Mutating a minibinder against carboxymuconolactone decarboxylase

The target was carboxymuconolactone decarboxylase from Pseudonocardiaceae.

Target sequence: MHNRHYAANRTLIVQCRPASAGESRMSDEMARPHERGRDTFAELVEGGKERLDHLFRASPGLAELAVGTVYGHLSHRPALDERTREAVAIAAIVAADCWESPLSVHVRTGLAAGLTPAEISEILVETAAFAGFPRAVSAVSKLPDLFAEAGSPVPPEPAPREVLLNALDHEELQGLSGYEVQVLTTGSNTAVALFREADGTLVASAQADTTGRKIKKVTVLR

Starting binder sequence: SEAEKLLKELSEDFEELEKEAKKFPDSPDLKMFASLFETFKKVEDIDDAIELYKAGVELYKRIMQ

Computed backbone of the complex, before any changes:
Amino acid sequence: MHNRHYAANRTLIVQCRPASAGESRMSDEMARPHERGRDTFAELVEGGKERLDHLFRASPGLAELAVGTVYGHLSHRPALDERTREAVAIAAIVAADCWESPLSVHVRTGLAAGLTPAEISEILVETAAFAGFPRAVSAVSKLPDLFAEAGSPVPPEPAPREVLLNALDHEELQGLSGYEVQVLTTGSNTAVALFREADGTLVASAQADTTGRKIKKVTVLR
Amino acid sequence: SEAEKLLKELSEDFEELEKEAKKFPDSPDLKMFASLFETFKKVEDIDDAIELYKAGVELYKRIMQ
């Protein structure tokens, strides 16, 4: 049997009219979707009401549909949380090659929904596998400015020596905690730790590959 | 630059130490010395290079004992 009960989409639309109960029906008759959508967007983005004004002036019909659908309806559906909705929106926008205004908006609303800059960056890494690397790279190149404009600048990536120094409790470094340590950055993603006795005698070296804020690999020589 | 000139001088010296150290393949310090030499070849910052060189010289002296 084909799933014609959801073509019901036509039937559901007809039957999504306001509930008949007085209190419940009055709630359903409240704002038009785009009116609720504008309110929802204004809660997410400072100055959000004003940011939509030019779209409503330029094409009221498009603005009503877009704002009403995204923020008036989809934003209120219970199956996905807002973080997940924003991740999907960002990925879809990048895949559709629409990185100007739509990407800027959804980076802001993504941050407001609780996505971190690191998570938004990772969403674009994931998107590249399905939508193509050129689009993803283009979108990634805009992220630093978009994060800064949204008041969430990405802190500078720590030097590899800082990463290794903060990870001296790493499993591979067990047994070296009693020594004096000197940590050097040896490349853009590499560091070495030199372990010394109190008299300065070198007893071990640990070479680390880093990725962002994490140790990827450590090799110890004694 | 002065830093580049010094790096070249340290590199030439470290290479000579490596040639001599290889003559003692059973030294327990040889693995770490070789590792520091390979790391030194990749380093660009002169201050880090100086510290790697100093560590290399220390191991070299132990190898020669």

All structures and outcomes here were computed, and none was measured by experiment.

The first step changed the binder's L to S at position 36, D to L at 48 and A to Q at 55. The binder with these mutations was predicted to fall far short of the starting design, which remained the running best. Originally, D48 had rested against target L184, while L36 and A55 had grazed target L194 and L202. The variant could not be placed reliably, so its contacts were unknown. Polar groups may have suited those target leucines poorly.

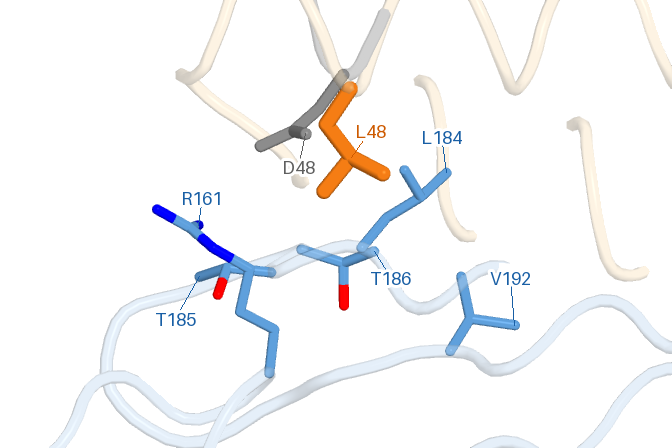
D to L at position 48, overlaid on the earlier pose, with the old side chain gray, the new one orange and target residues, including L184, T186 and V192, blue. Each close-up shows one of several predicted models, with close polar atoms joined by dashes; a bond that most other predictions lack is treated as absent in the text.

Step 2 made T to W at position 39 and D to A at 48. This mutant was expected to bind more avidly than the running best, and both mutations were carried forward. T39 had touched target T186 and hydrogen-bonded to target Q207, whereas W39 spread across target V192, S205, A206, Q207 and L221. Binder position 48 traded target L184 for T186, and binder E44 gained a backbone-to-backbone hydrogen bond with that threonine. Covering the target's strands with a broad ring and removing a charge beside a leucine were both plausible benefits.

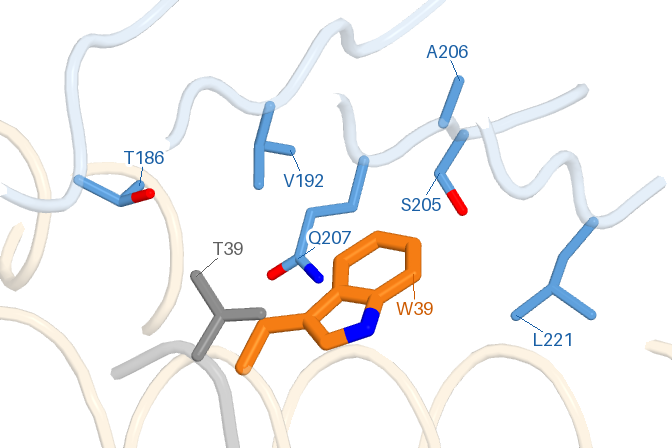
T to W at position 39, with target T186, V192, S205, A206, Q207 and L221.

Step 3 made M to Y at position 32 and L to A at 36. The variant's modelled binding greatly underperformed the running best, and no dependable binding position emerged. Binder M32 had nestled against target L202, A204, S205 and R222. A rigid ring may not have fitted where flexible methionine did, or shortening L36 may have left a cavity.

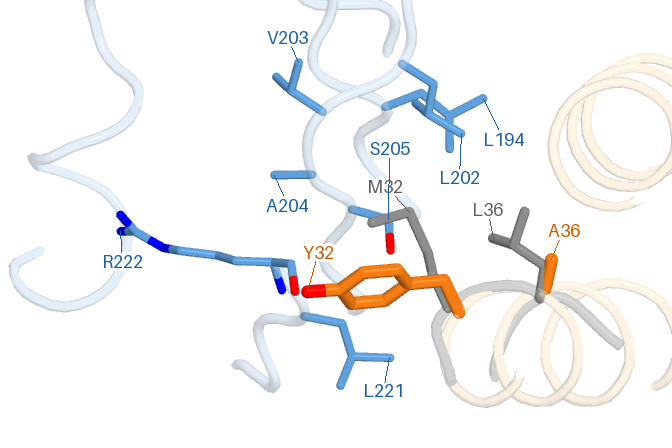
M to Y at position 32 and L to A at 36, overlaid on the earlier pose near target L194, L202, A204 and S205.

Step 4 made A to K at position 48 and A to D at 55. Predicted binding afterward was far worse than that of the running best, with the complex left uncertain. A48 had sat against target T186, and A55 had skimmed target L194, R196 and L202. Both replacements added bulk and charge, and partly burying a charge is costly because it must shed water.

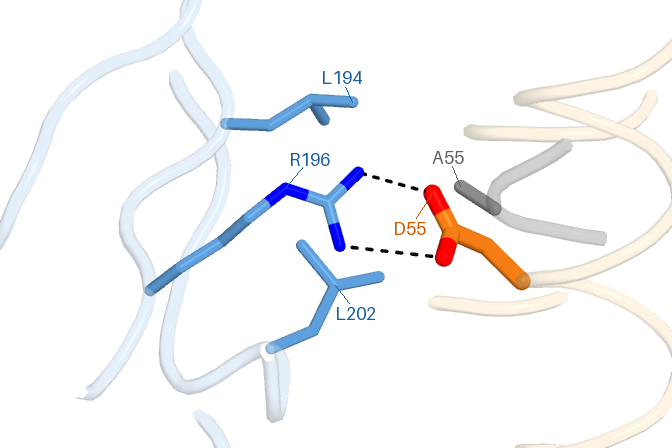
A to D at position 55, with target L194, R196 and L202.

Step 5 made L to T at position 36, E to H at 51 and E to D at 58. This binder was predicted to underperform the running best by a wide margin. E51 had hydrogen-bonded to target Q182 and leaned on target L184, while E58 had formed a salt bridge with target R196 and a hydrogen bond to the backbone of target L202. The replacements may have disrupted these links, but there was no trustworthy complex to check.

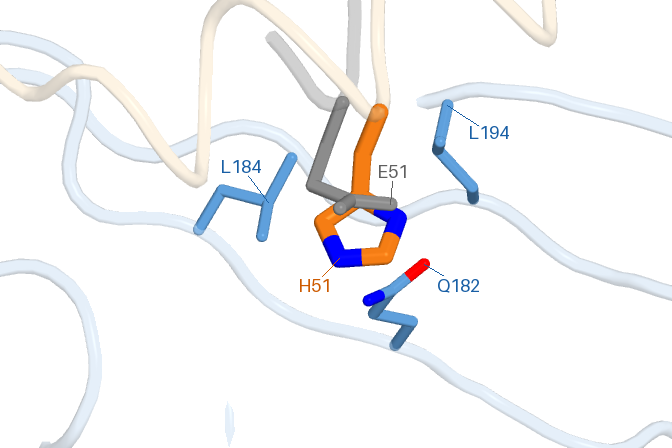
E to H at position 51, with target Q182, L184 and L194.

Step 6 made K to V at position 31, W to N at 39 and R to H at 62. The mutant was expected to bind far less avidly than the running best. V31 gained packing against target L221, but N39 covered less than tryptophan had, touching target V192 and hydrogen-bonding to target Q207. H62 lost arginine's hydrogen bond to the backbone of target L202, and binder S35, E44 and A48 also lost contacts. No single mutation could be blamed.

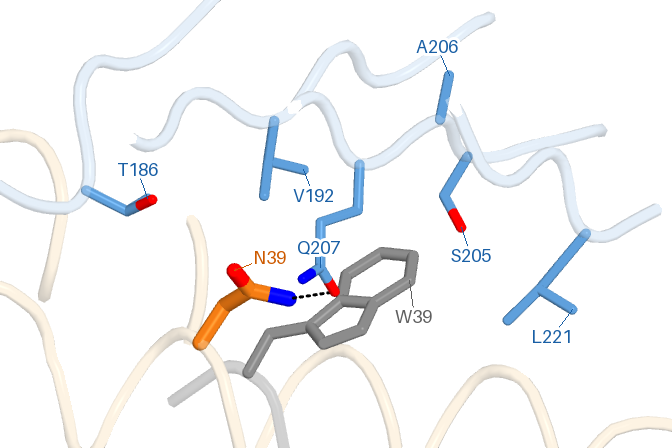
W to N at position 39, with target V192, S205, A206, Q207 and L221.

Step 7 made V to L at position 43, A to V at 55 and R to W at 62. The variant's computed binding fell far below that of the running best. The binder shifted: V55 met target V192 and L194, and W62 met target Q182 and L184 instead of bonding to the target's L202 backbone. Meanwhile L43 let go of target T186, and binder M32 lost target A204 and R222. The new hydrophobic contacts apparently did not repay the disruption.

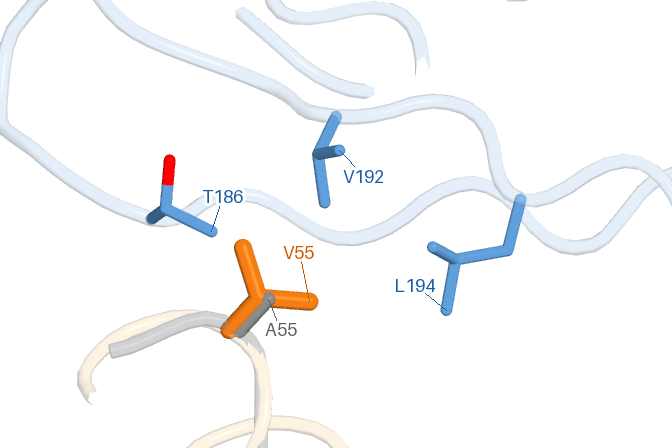
A to V at position 55, with the old binder overlaid on the new pose beside target T186, V192 and L194.

Step 8 made M to W at position 32, L to R at 36 and W to M at 39. Binding after these mutations was predicted to be far worse than that of the running best, and the binder found no convincing placement. M32 and W39 had together covered target A204 through Q207. Reshaping both probably spoiled that fit, and R36 brought a charge to a position near target L194 and L202.

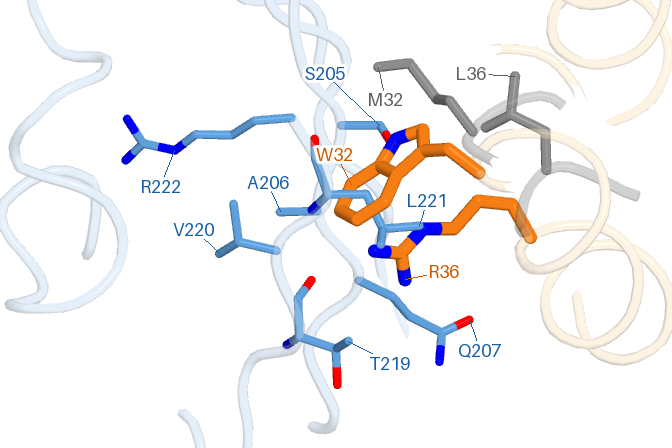
M to W at position 32 and L to R at 36, overlaid on the earlier pose near target S205, Q207, L221 and R222.

Step 9 made P to Q at position 28 and E to D at 58. The binder with this pair was modelled as greatly underperforming the running best. Q28 gained a hydrogen bond to the backbone of target R222, which proline had only brushed, but D58 lost the links to target R196 and L202. Aspartate has glutamate's charge and is one carbon shorter, so lost reach was a likely cause, although removing the proline may also have mattered.

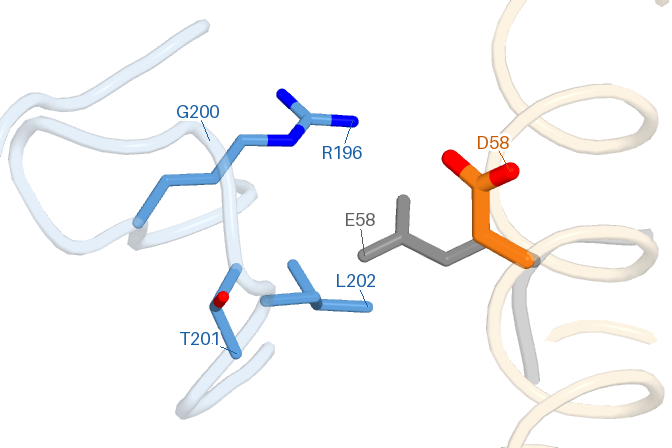
E to D at position 58, with target R196, G200, T201 and L202.

Step 10 made E to Q at position 38, V to S at 43 and L to I at 52. The mutant was expected to bind more avidly than the running best, and all three mutations were kept. Binder position 52 moved its packing from target L184 to V192, while binder M32 gained target L221 and binder A55 settled against target L194. Position 38 had no lasting contact before or after, S43 only grazed target T186, and binder E44 lost a hydrogen bond to the target's S188 backbone. Isoleucine's different branching may have seated the helices more snugly.

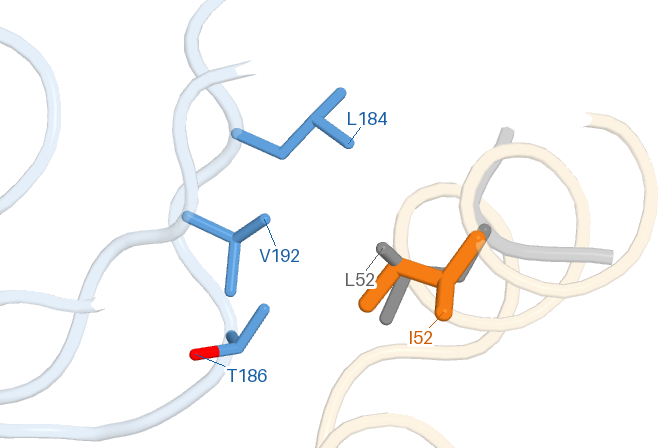
L to I at position 52, with target L184, T186 and V192.

Step 11 made K to Y at position 31 and A to Y at 55. The variant's predicted binding trailed the running best badly, with no reliable arrangement of the two chains. K31 had scarcely reached target L221, but A55 already lay against target L194, so tyrosine there probably lacked room.

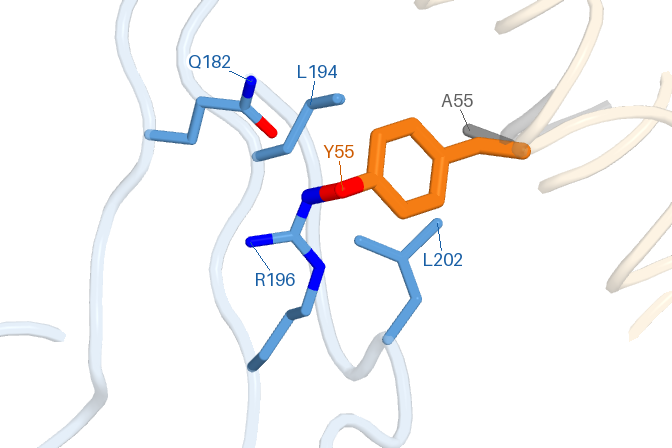
A to Y at position 55, with target Q182, L194, R196 and L202.

Step 12 made M to Y at position 32, W to Q at 39 and E to F at 51. Computed binding afterward was far worse than that of the running best, and the new contacts could not be established. Tyrosine at 32 was again a suspect, but glutamine also offered less packing surface than tryptophan, and phenylalanine's side chain could not replace E51's hydrogen bond to target Q182.

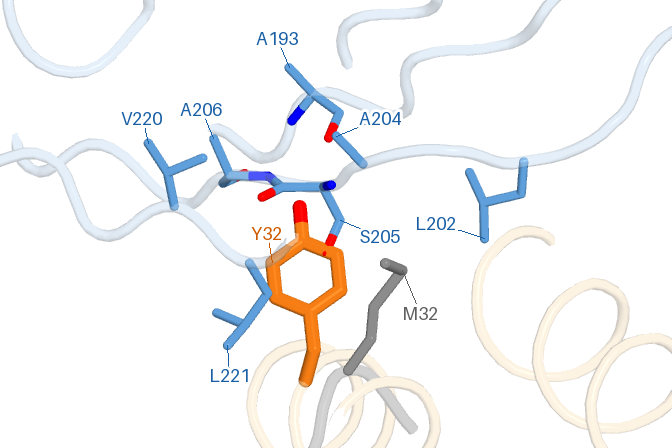
M to Y at position 32, overlaid on the earlier pose near target L202, A204, S205 and L221.

Step 13 made L to S at position 36, S to Y at 43 and E to N at 44. This binder was predicted to underperform the running best severely, and its placement was uncertain. The binder's loop had lain against target T186 and G187, where tyrosine may have crowded it. L36 had touched the target only lightly, yet every variant replacing it had fared badly, suggesting that it might support the binder's own fold.

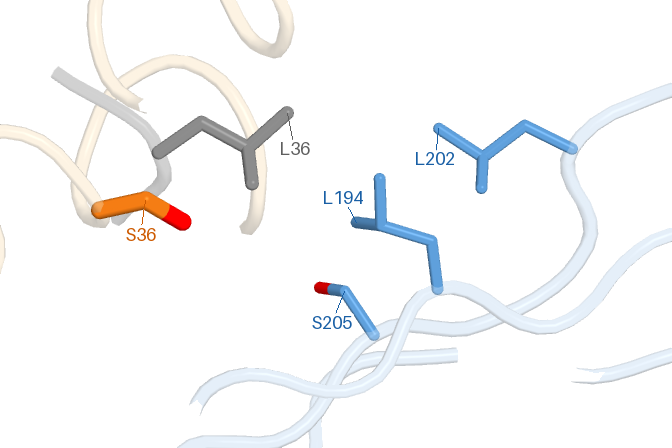
L to S at position 36, overlaid on the earlier pose near target L194, L202 and S205.

Step 14 made D to K at position 26, W to N at 39 and Q to S at 65. The mutant was expected to bind about as avidly as the running best and was not adopted. Positions 26 and 65 made no stable target contact either way. N39 still packed against target V192 and Q207 but gave up target S205, A206 and L221. Tryptophan thus seemed dispensable in this setting, which cautioned against blaming N39 alone for step 6.

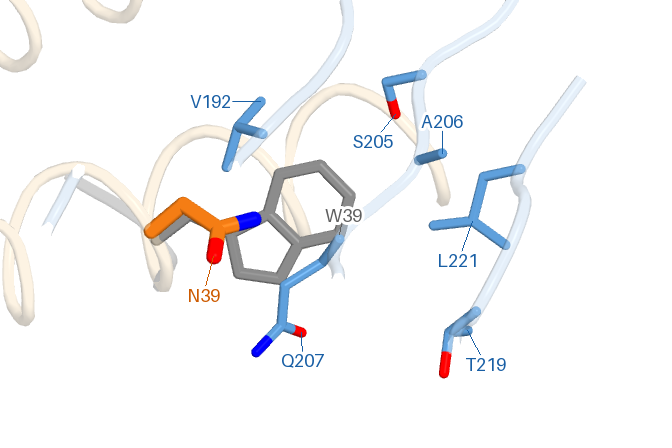
W to N at position 39, with target V192, S205, A206, Q207, T219 and L221.

Step 15 made M to Y at position 32, E to N at 58 and L to E at 59. The variant's modelled binding greatly underperformed the running best, and no credible complex formed. All three original residues had contacted target L202. Besides the recurring tyrosine, likely costs were a charge beside that leucine and removal of the salt bridge to target R196.

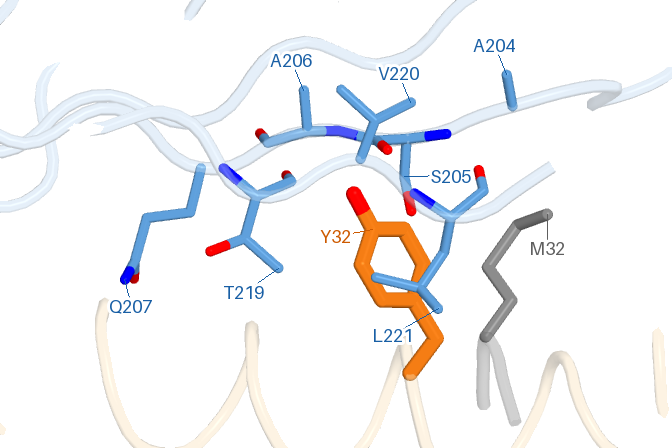
M to Y at position 32, overlaid on the earlier pose near target A204, S205, A206 and L221.

Step 16 made A to V at position 21 and S to A at 35. Predicted binding afterward was better than that of the running best, and both mutations were carried forward. The contacts did not explain the gain: position 21 had no steady partner on the target, and A35 lay against target L221 as serine had. Alanine favors helices and suits a leucine neighbor, while valine might have improved the binder's internal packing.

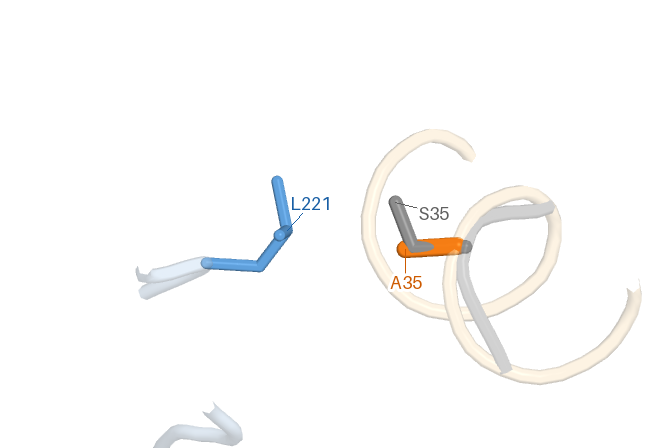
S to A at position 35, with target L221.

Step 17 made E to S at position 44 and E to Q at 58. The binder with these mutations was predicted roughly to match the running best, which stayed in place. S44 kept the backbone pairing with target T186 and added a hydrogen bond there, but lost packing against target G187. Q58 replaced the salt bridge to target R196 with a hydrogen bond and reached the backbone of target G200 instead of L202. Set beside step 9, this suggested that length mattered more than charge at 58.

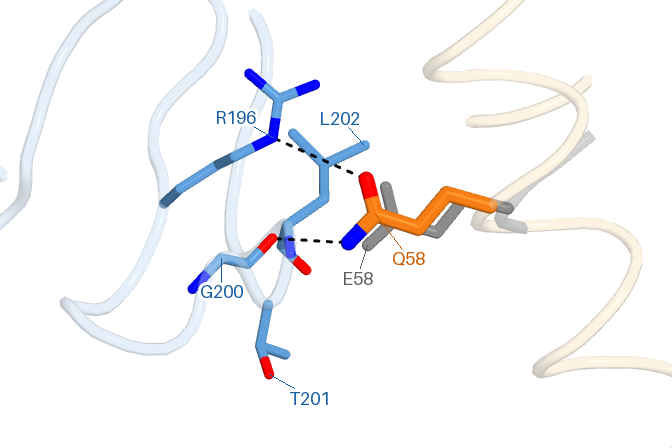
E to Q at position 58, with target R196, G200, T201 and L202.

Step 18 made E to K at position 15 and A to I at 34. The mutant was expected to bind far less avidly than the running best. Neither position engaged the target before or after, yet binder M32, I52 and A55 lost their packing against target L221, V192 and L194, respectively. The effect was presumably indirect, perhaps through altered packing between the binder's helices.

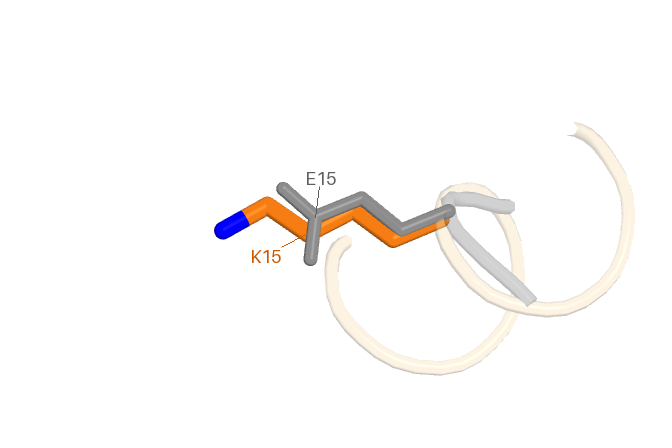
E to K at position 15, with no target residue close enough to draw.

The overall best was the design from step 16, predicted to bind far better than the start. It carried A to V at position 21, S to A at 35, E to Q at 38, T to W at 39, V to S at 43, D to A at 48 and L to I at 52.

Final binder sequence: SEAEKLLKELSEDFEELEKEVKKFPDSPDLKMFAALFQWFKKSEDIDAAIEIYKAGVELYKRIMQ

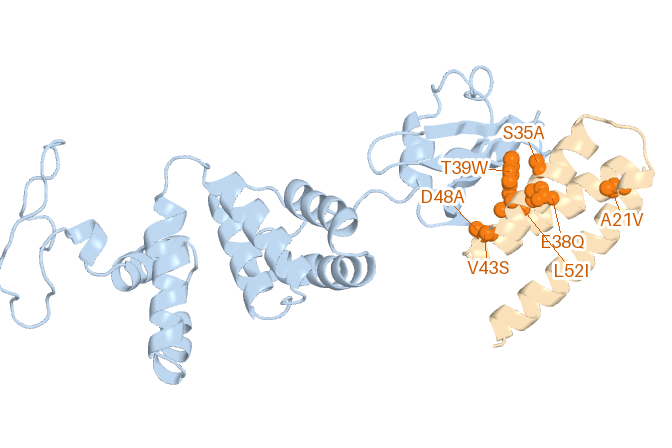
The final complex, with the target pale blue, the binder pale orange and the side chains that differ from the start as orange spheres.

The predictions favored a largely hydrophobic face, formed by the binder's second and third helices, laid across the target's strands. On the second helix, that meant flexible M32 against target L202, A204, S205 and L221, small A35 against target L221, and leucine retained at 36. W39 covered target V192 and S205 through Q207, although asparagine was tolerated in one combination. On the third helix, small A48 and A55 met target T186 and L194, and aliphatic I52 and L59 met target V192 and L202.

Around that face, the predictions favored polar side chains with reach: E51 to target Q182, glutamate or glutamine at 58 to target R196, and R62 to the target's L202 backbone. Binder position 44 paired with target T186 through its backbone, with either glutamate or serine. The predictions disfavored variants with aromatic rings at 32, smaller or charged residues at 36, anything larger than alanine at 55, or shorter side chains at 58, and even mutations away from the interface could be costly. Because mutations always came in groups, each of these preferences remained an inference.